# Reshaping a minibinder for a helicase associated domain

The starting design was a 63-residue minibinder set against a largely helical patch of its target, a helicase associated domain-containing protein from Microbacteriaceae. Every structure and binding outcome here was computed, and nothing was measured.

Target sequence: MLLYEAFTELEGRTPRESTRARATLSDDERHLGEWARYQRRHEKQLNVYQHARLDVSPAFAWDIRAAAWERSFETCLAHRARTGKLPRLNGADPEEFALARWLGRQLRELQLGRLDATRGRQLEALLRR

Starting binder: MPAALAAMSPAERARAIRRVRRFLRRYGITDPETVREYMPEILGYRPELGDPPLTDDEIFPAA

Predicted starting complex, target first:
Amino acid sequence: MLLYEAFTELEGRTPRESTRARATLSDDERHLGEWARYQRRHEKQLNVYQHARLDVSPAFAWDIRAAAWERSFETCLAHRARTGKLPRLNGADPEEFALARWLGRQLRELQLGRLDATRGRQLEALLRR
Amino acid sequence: MPAALAAMSPAERARAIRRVRRFLRRYGITDPETVREYMPEILGYRPELGDPPLTDDEIFPAA
Repeated sequence: MLLYEAFTELEGRTPRESTRARATLSDDERHLGEWARYQRRHEKQLNVYQHARLDVSPAFAWDIRAAAWERSFETCLAHRARTGKLPRLNGADPEEFALARWLGRQLRELQLGRLDATRGRQLEALLRR
Repeated sequence: MPAALAAMSPAERARAIRRVRRFLRRYGITDPETVREYMPEILGYRPELGDPPLTDDEIFPAA
């Protein structure tokens, strides 16, 4: 846990967990990613204190898809706060380009009524700014 | 499942585009640059499946 949080704080991201790219990771990063996957697989085997420690961690997430959605949304908010505009398909900025594509997909889901109510309200607030 | 753009008639395609523009207008998004950038993704444009590219005349038809 402490090493996982320390990595995240130092690098500004969580340890990579991809099995496709595992051979390119440092031993330390690979072990941290494997540790996180192990905790998720074995959630029912954790005692109350171990589970609570993971629950409150600023770095660890039980649901990495939900955490990824939240990060992308927060990045959109920060982008709009900084620039006054939604992300653009900016070929000179791969991160902004990817974010614009992500937001477009979310707006499609919102228009089709496929987002849960909480996510729908978040996107609507982003759009109205 | 939403219909692919390649399977739409010209009238269906125009209605889908108008629906997306109305959706964006609800949130004050009317500037042409932003509308043009987001229209393909919101419509579900899939060029790998043969969807025809969107043109400015389709997105911004003459009144």

From the binder's first helix, F23 rested against target L110 and Q111, while Y27 lay along target E124, L127 and R128, hydrogen bonding to E124. In the following loop, I29 met target L127.

On the binder's second helix, E33 and E37 formed salt bridges with target R88, and E41 formed one with target R101. Y38 covered target L103, G104 and L107 and hydrogen bonded to the backbone of target P87. I42 leaned on target L107, and the backbones of I42 and L43 accepted hydrogen bonds from target R108. This was the first working design.

## 1. Y38F and G44F

There was reason to expect that Y38F with G44F made binding weaker. F38 kept the ring's contacts but, lacking a hydroxyl, lost the hydrogen bond to target P87. F44 reached from a loop to lie against target R108, while binder I29 left target L127. The missing bond was a plausible cost, though neither change was tested alone.

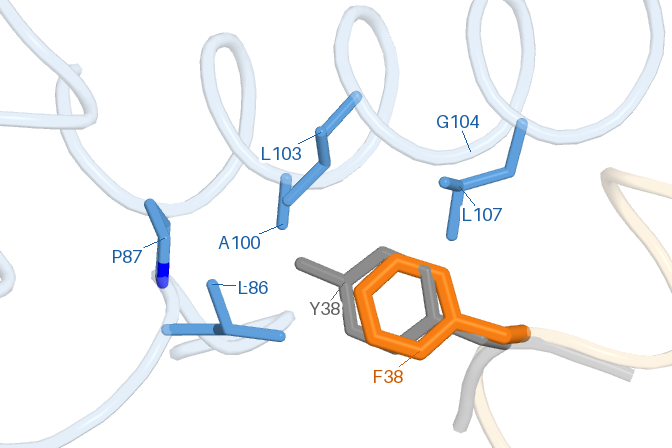
Y38F, with the old side chain in gray and the new in orange, among blue target residues including P87, L103 and L107. Here and below, any dashes link polar atoms that lie close in one sampled model; the text goes by what most predictions agree on, which may be fewer bonds.

## 2. R19T, F23H and G44W

The R19T, F23H, G44W mutant was predicted to bind far less avidly than the working design. It could not be placed reliably, so its contacts were unknown. Binder R19 and G44 had only grazed the target, but F23 had sat against target L110 and Q111, where a smaller, more polar histidine may have fitted poorly.

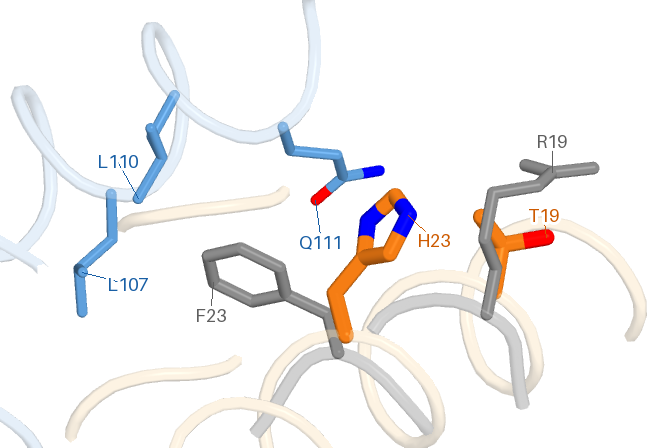
F23H and R19T beside target L107, L110 and Q111.

## 3. F23Y, E37Y and E41K

The F23Y, E37Y and E41K changes seemed to hurt predicted binding badly. No dependable arrangement emerged. The mutant added a hydroxyl to the ring at 23, removed two glutamates that had paired with target R88 and R101, and brought positive charge to that arginine-rich surface. Any of these could have contributed.

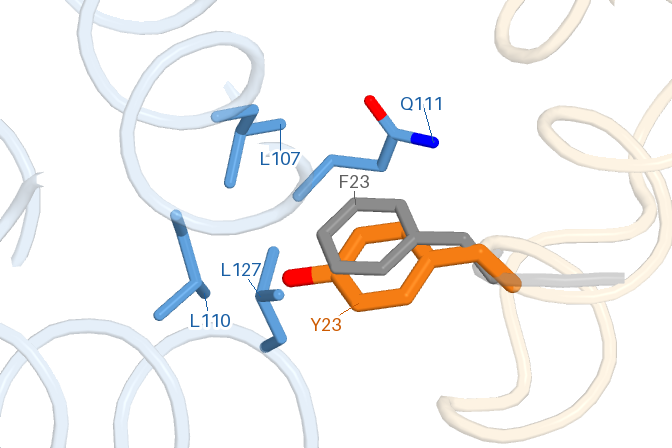
F23Y laid onto the earlier design's pose, near target L107, L110, Q111 and L127.

## 4. Y38N and L43F

With Y38N and L43F introduced, the computed verdict was severe impairment. The binder's position became uncertain. L43 had bonded through its backbone, which phenylalanine could also do, so suspicion fell more on N38, too small and polar to replace a ring over target L103 and L107.

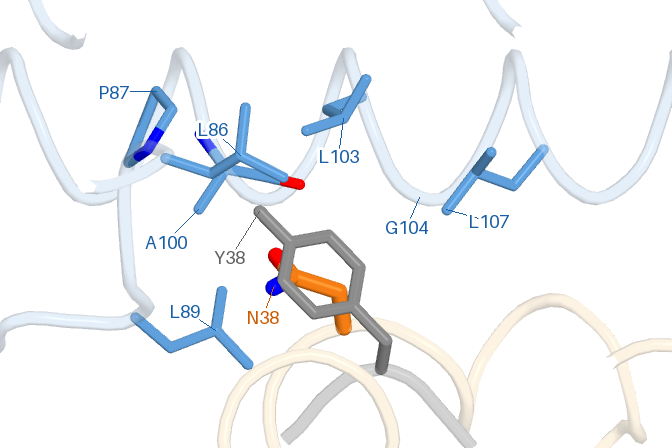
Y38N among target residues including P87, L103, G104 and L107.

## 5. F23L and E41D

The predicted interface for F23L with E41D was far worse than the working design's. Binder L23 still touched target Q111 but no longer reached L110. The shorter D41 kept its salt bridge to target R101 and lost contact with R105. Both changes preserved chemical character, suggesting that reach or shape mattered at one site or both.

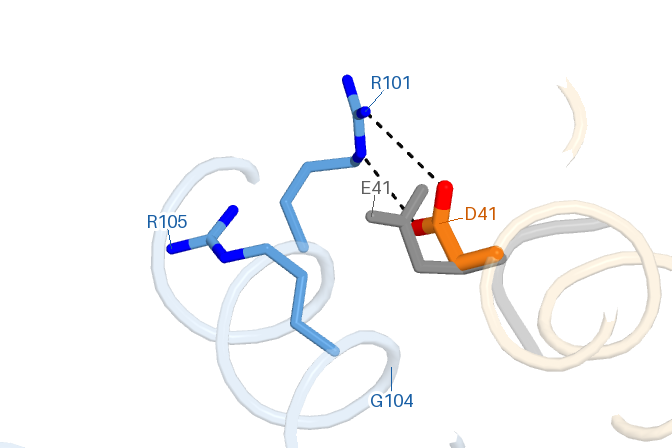
E41D beside target R101, G104 and R105.

## 6. Y38K and E41I

Y38K with E41I was expected to weaken binding. K38 still hydrogen bonded to target P87 but gave up the contacts with L103, G104 and L107. I41 traded the salt bridge for contact with target L89, staying against G104 and R105. Binder I42 gained target R108, and I29 lost target L127. The hydrogen bond at 38 may have been insufficient without the ring.

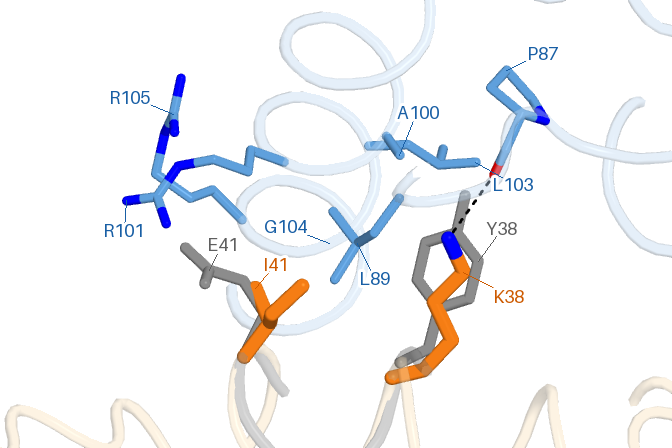
E41I and Y38K with target residues including P87, L89, R101 and G104.

## 7. I17V and E37N

The I17V, E37N mutant was predicted to bind about as well as the working design, and was not kept. Binder position 17 had no lasting target contact either way. N37 lost the salt bridge but stayed against target R88 and also touched L89, suggesting that a negative charge was dispensable there.

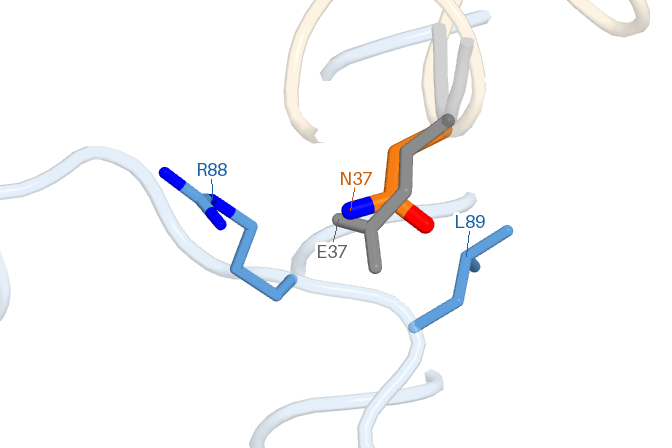
E37N next to target R88 and L89.

## 8. E33K and I42D

The E33K and I42D changes appeared to hurt modelled binding greatly. The mutant had no trustworthy placement. Chemistry offered a possible reason for each change: lysine could repel target R88, which E33 had attracted, and aspartate put a charge where isoleucine had met the nonpolar target L107.

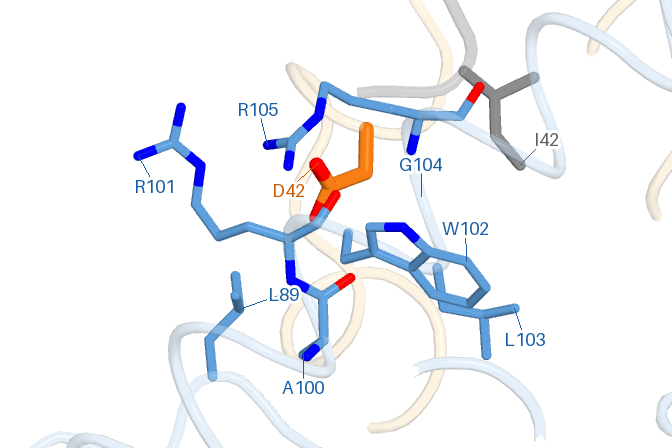
I42D laid onto the earlier design's pose, with target L89 and A100 through R105.

## 9. R26S, Y27F and I42V

For R26S, Y27F and I42V, the predicted verdict was essentially no change, and the working design stayed. Binder position 26 remained peripheral. F27 lost the hydrogen bond to target E124 but kept the ring's contacts and added L110, while V42 preserved isoleucine's interactions. Binder F23 gained target L107, and I29 shifted from target L127 to L86. The added contacts may have offset the lost bond.

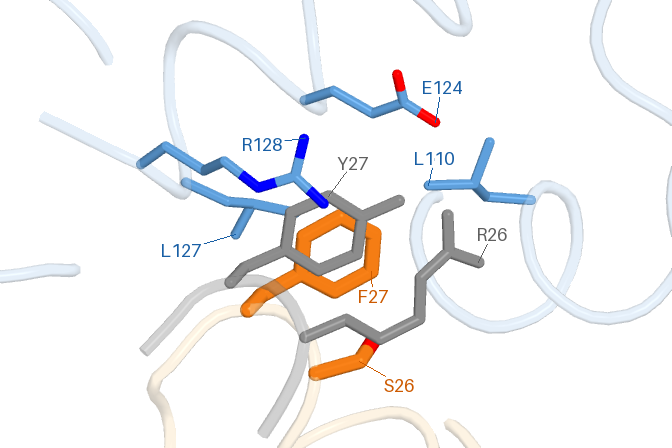
Y27F and R26S near target L110, E124, L127 and R128.

## 10. E37P and E41D

The computed interface for E37P with E41D was much poorer than the working design's. No reliable complex was found. Proline lacks the backbone hydrogen that helices depend on, so it may have distorted the binder's second helix besides removing a salt bridge to target R88. The effect of D41 could not be separated.

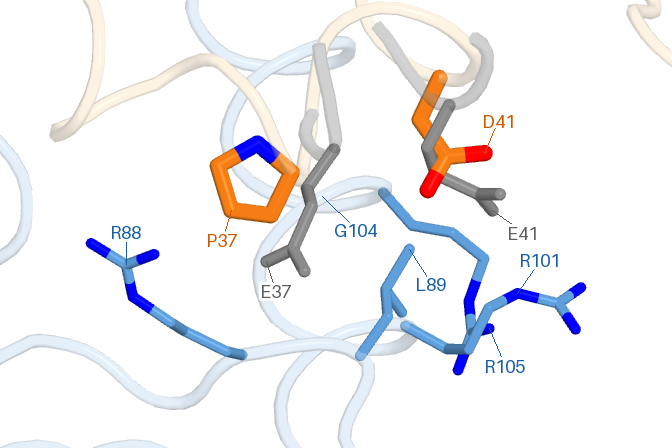
E41D and E37P with target residues including R88, L89 and R101.

## 11. A6R, M8L and E37Q

There was reason to expect that A6R, M8L and E37Q made binding stronger, and this mutant became the working design. Binder loop positions 6 and 8 had no persistent target contact before or after. Q37 gave up the salt bridge, lay against target R88 and L89, and hydrogen bonded to the backbones of P87 and L89. Binder I42 also gained target Q111.

Glutamine's amide can both donate and accept hydrogen bonds, which suits an exposed loop backbone. That made Q37 the likeliest explanation, although it was not tested alone.

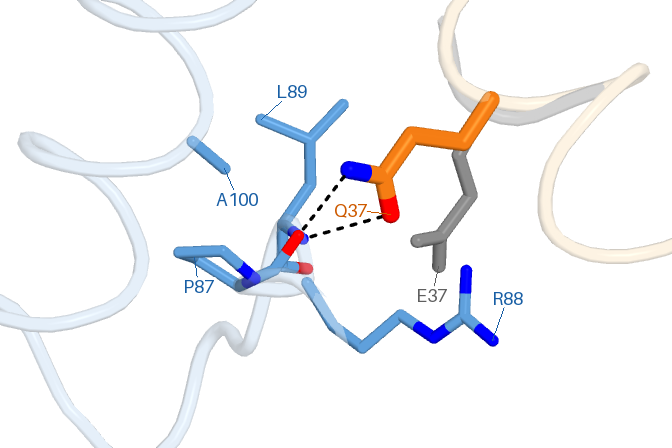
E37Q beside target P87, R88, L89 and A100.

## 12. R19Y and Q37M

The R19Y, Q37M mutant was predicted to bind less avidly than the new working design. Y19 lost arginine's faint contact with target Q111. M37 still rested against target R88 and L89 but lost both hydrogen bonds to the target backbone. Since methionine is similar in length to glutamine, this hinted that the amide mattered.

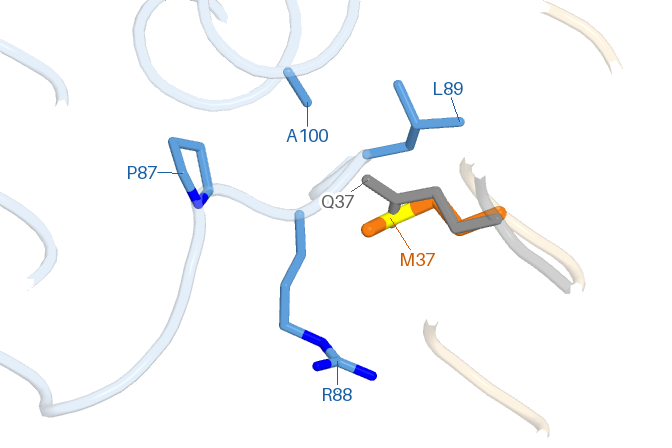
Q37M beside target P87, R88, L89 and A100.

## 13. F23W and E41L

The F23W and E41L changes seemed to help predicted binding, and both were carried forward. The larger W23 kept target L110 and Q111 and extended to L107. L41 lost the salt bridge to target R101 and touched only G104, where the absence of a side chain leaves room for a nonpolar neighbor.

Broader coverage by tryptophan was a plausible reason, but leucine may have contributed too. The salt bridge was not needed in this combination.

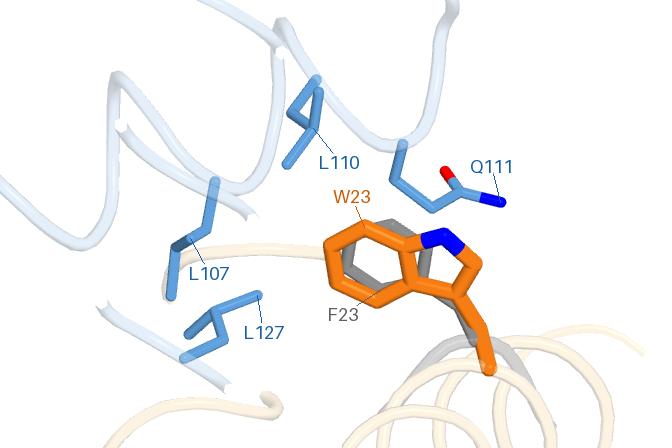
F23W among target L107, L110, Q111 and L127.

## 14. I29L, Y38N and I42V

With I29L, Y38N and I42V introduced, the modelled verdict was impairment. N38 retained only target L107, losing L86, L103, G104 and the bond to P87. L29 merely brushed target L127 and nearby leucines, while V42 kept its predecessor's contacts. A new salt bridge from binder D31 to target R88 apparently could not make up for the thinner nonpolar contact.

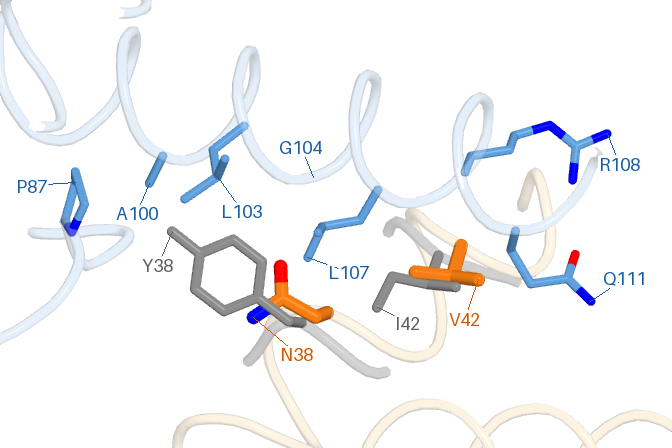
Y38N and I42V with target residues including P87, L107, R108 and Q111.

## 15. D31S, E33R and G44L

The predicted interface for D31S, E33R and G44L was far worse than the working design's. Where the binder sat was unresolved. D31 and G44 had been marginal contacts, but E33 had paired with target R88. Removing two acids and adding an arginine near R88 may have turned attraction into repulsion.

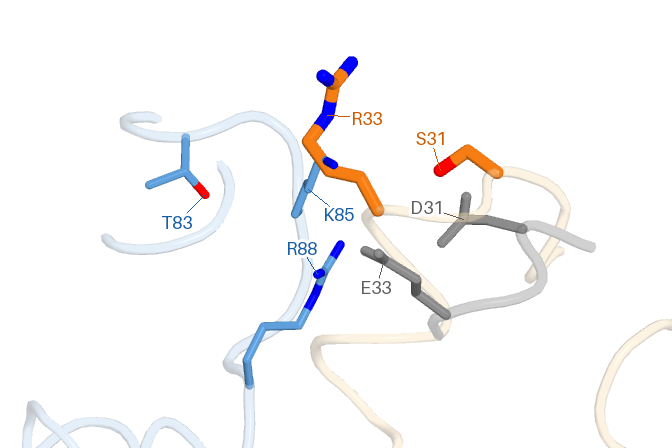
E33R and D31S laid onto the earlier design's pose, near target T83, K85 and R88.

## 16. Q37F, Y38F and I42V

Q37F, Y38F and I42V were expected to make binding much weaker. F37 lay against target L86, P87 and R88, and F38 left target L103 and G104 for L127. Neither could hydrogen bond to the target loop as its predecessor had. V42 lost target Q111 and its backbone bond to R108. Nonpolar contact seemed a poor substitute for these directional bonds.

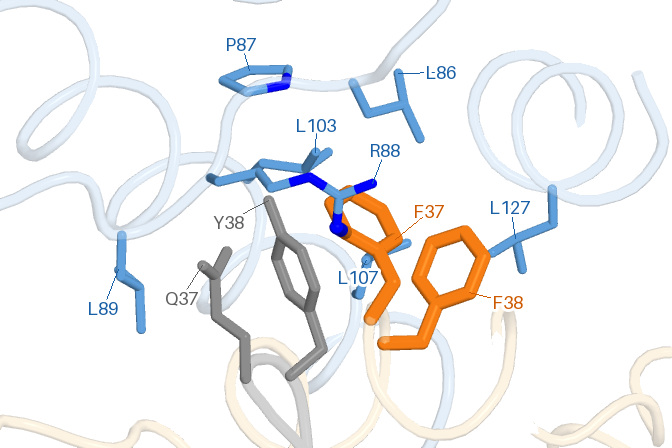
Y38F and Q37F with target L86 through L89, L103, L107 and L127.

## 17. P2E, Y38L and L43Q

The P2E, Y38L, L43Q mutant was predicted to bind far less avidly than the working design. Its placement was too uncertain to read contacts from. Binder P2 had touched target L112, and L43 had bonded to target R108 through its backbone. Losing both ring and hydroxyl at 38 was one plausible cause.

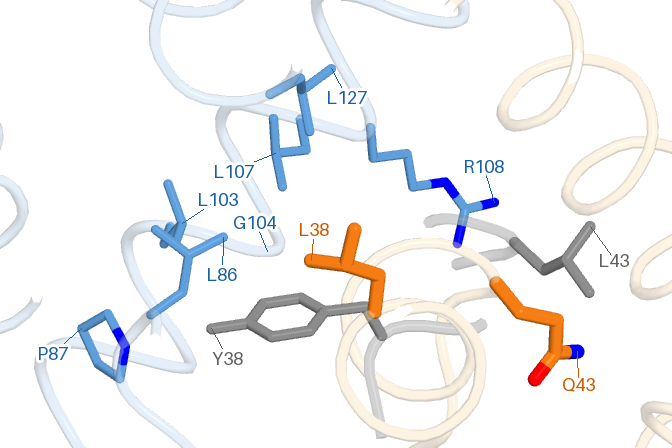
Y38L and L43Q with target residues including P87, L103, L107 and R108.

## 18. E33S and L43V

For E33S with L43V, the computed verdict was a large impairment. S33 replaced the salt bridge to target R88 with a hydrogen bond, and V43 kept the backbone bond to target R108. Binder W23 gained target L127, while P2 lost target L112. The lost charge or valine's poor fit in helices may have mattered, but the contacts did not fully explain so large a drop.

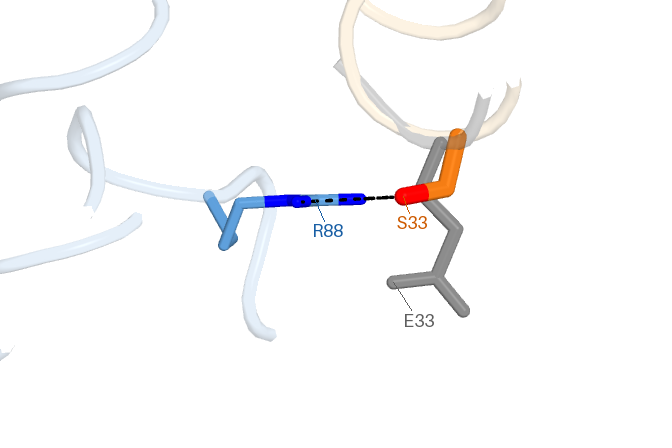
E33S next to target R88.

## The final design

The best design was mutant 13, carrying A6R, M8L, F23W, E37Q and E41L. It was predicted to bind far better than the start, and its interface was modelled with confidence.

Final binder: MPAALRALSPAERARAIRRVRRWLRRYGITDPETVRQYMPLILGYRPELGDPPLTDDEIFPAA

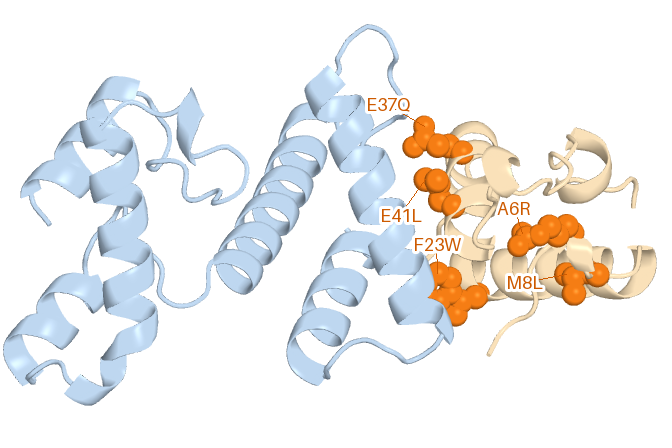
The final complex, with the target in pale blue, the binder in pale orange and side chains that differ from the start as orange spheres.

## What this target wants

The predictions favored aromatic side chains over the target's leucine-rich patch. Tryptophan at binder position 23 spanned target L107, L110 and Q111, and position 27 appeared to accept tyrosine or phenylalanine. Tyrosine at 38 combined broad contact with a hydrogen bond to target P87, and every mutant replacing it fared worse, though always alongside other changes.

At the target loop around R88, the predictions favored glutamate at binder position 33 for the salt bridge and glutamine at 37 for bonds to the backbone. Further along the binder, leucine suited 41 in company with W23, and isoleucine, or possibly valine, suited 42, with the backbones of 42 and 43 available to target R108.

The predictions argued against positive charge facing target R88 or R101, proline within the second helix, an acid at 42, smaller side chains at 23 or 38, and giving up the hydrogen bonds at 37 and 38 for nonpolar contact alone.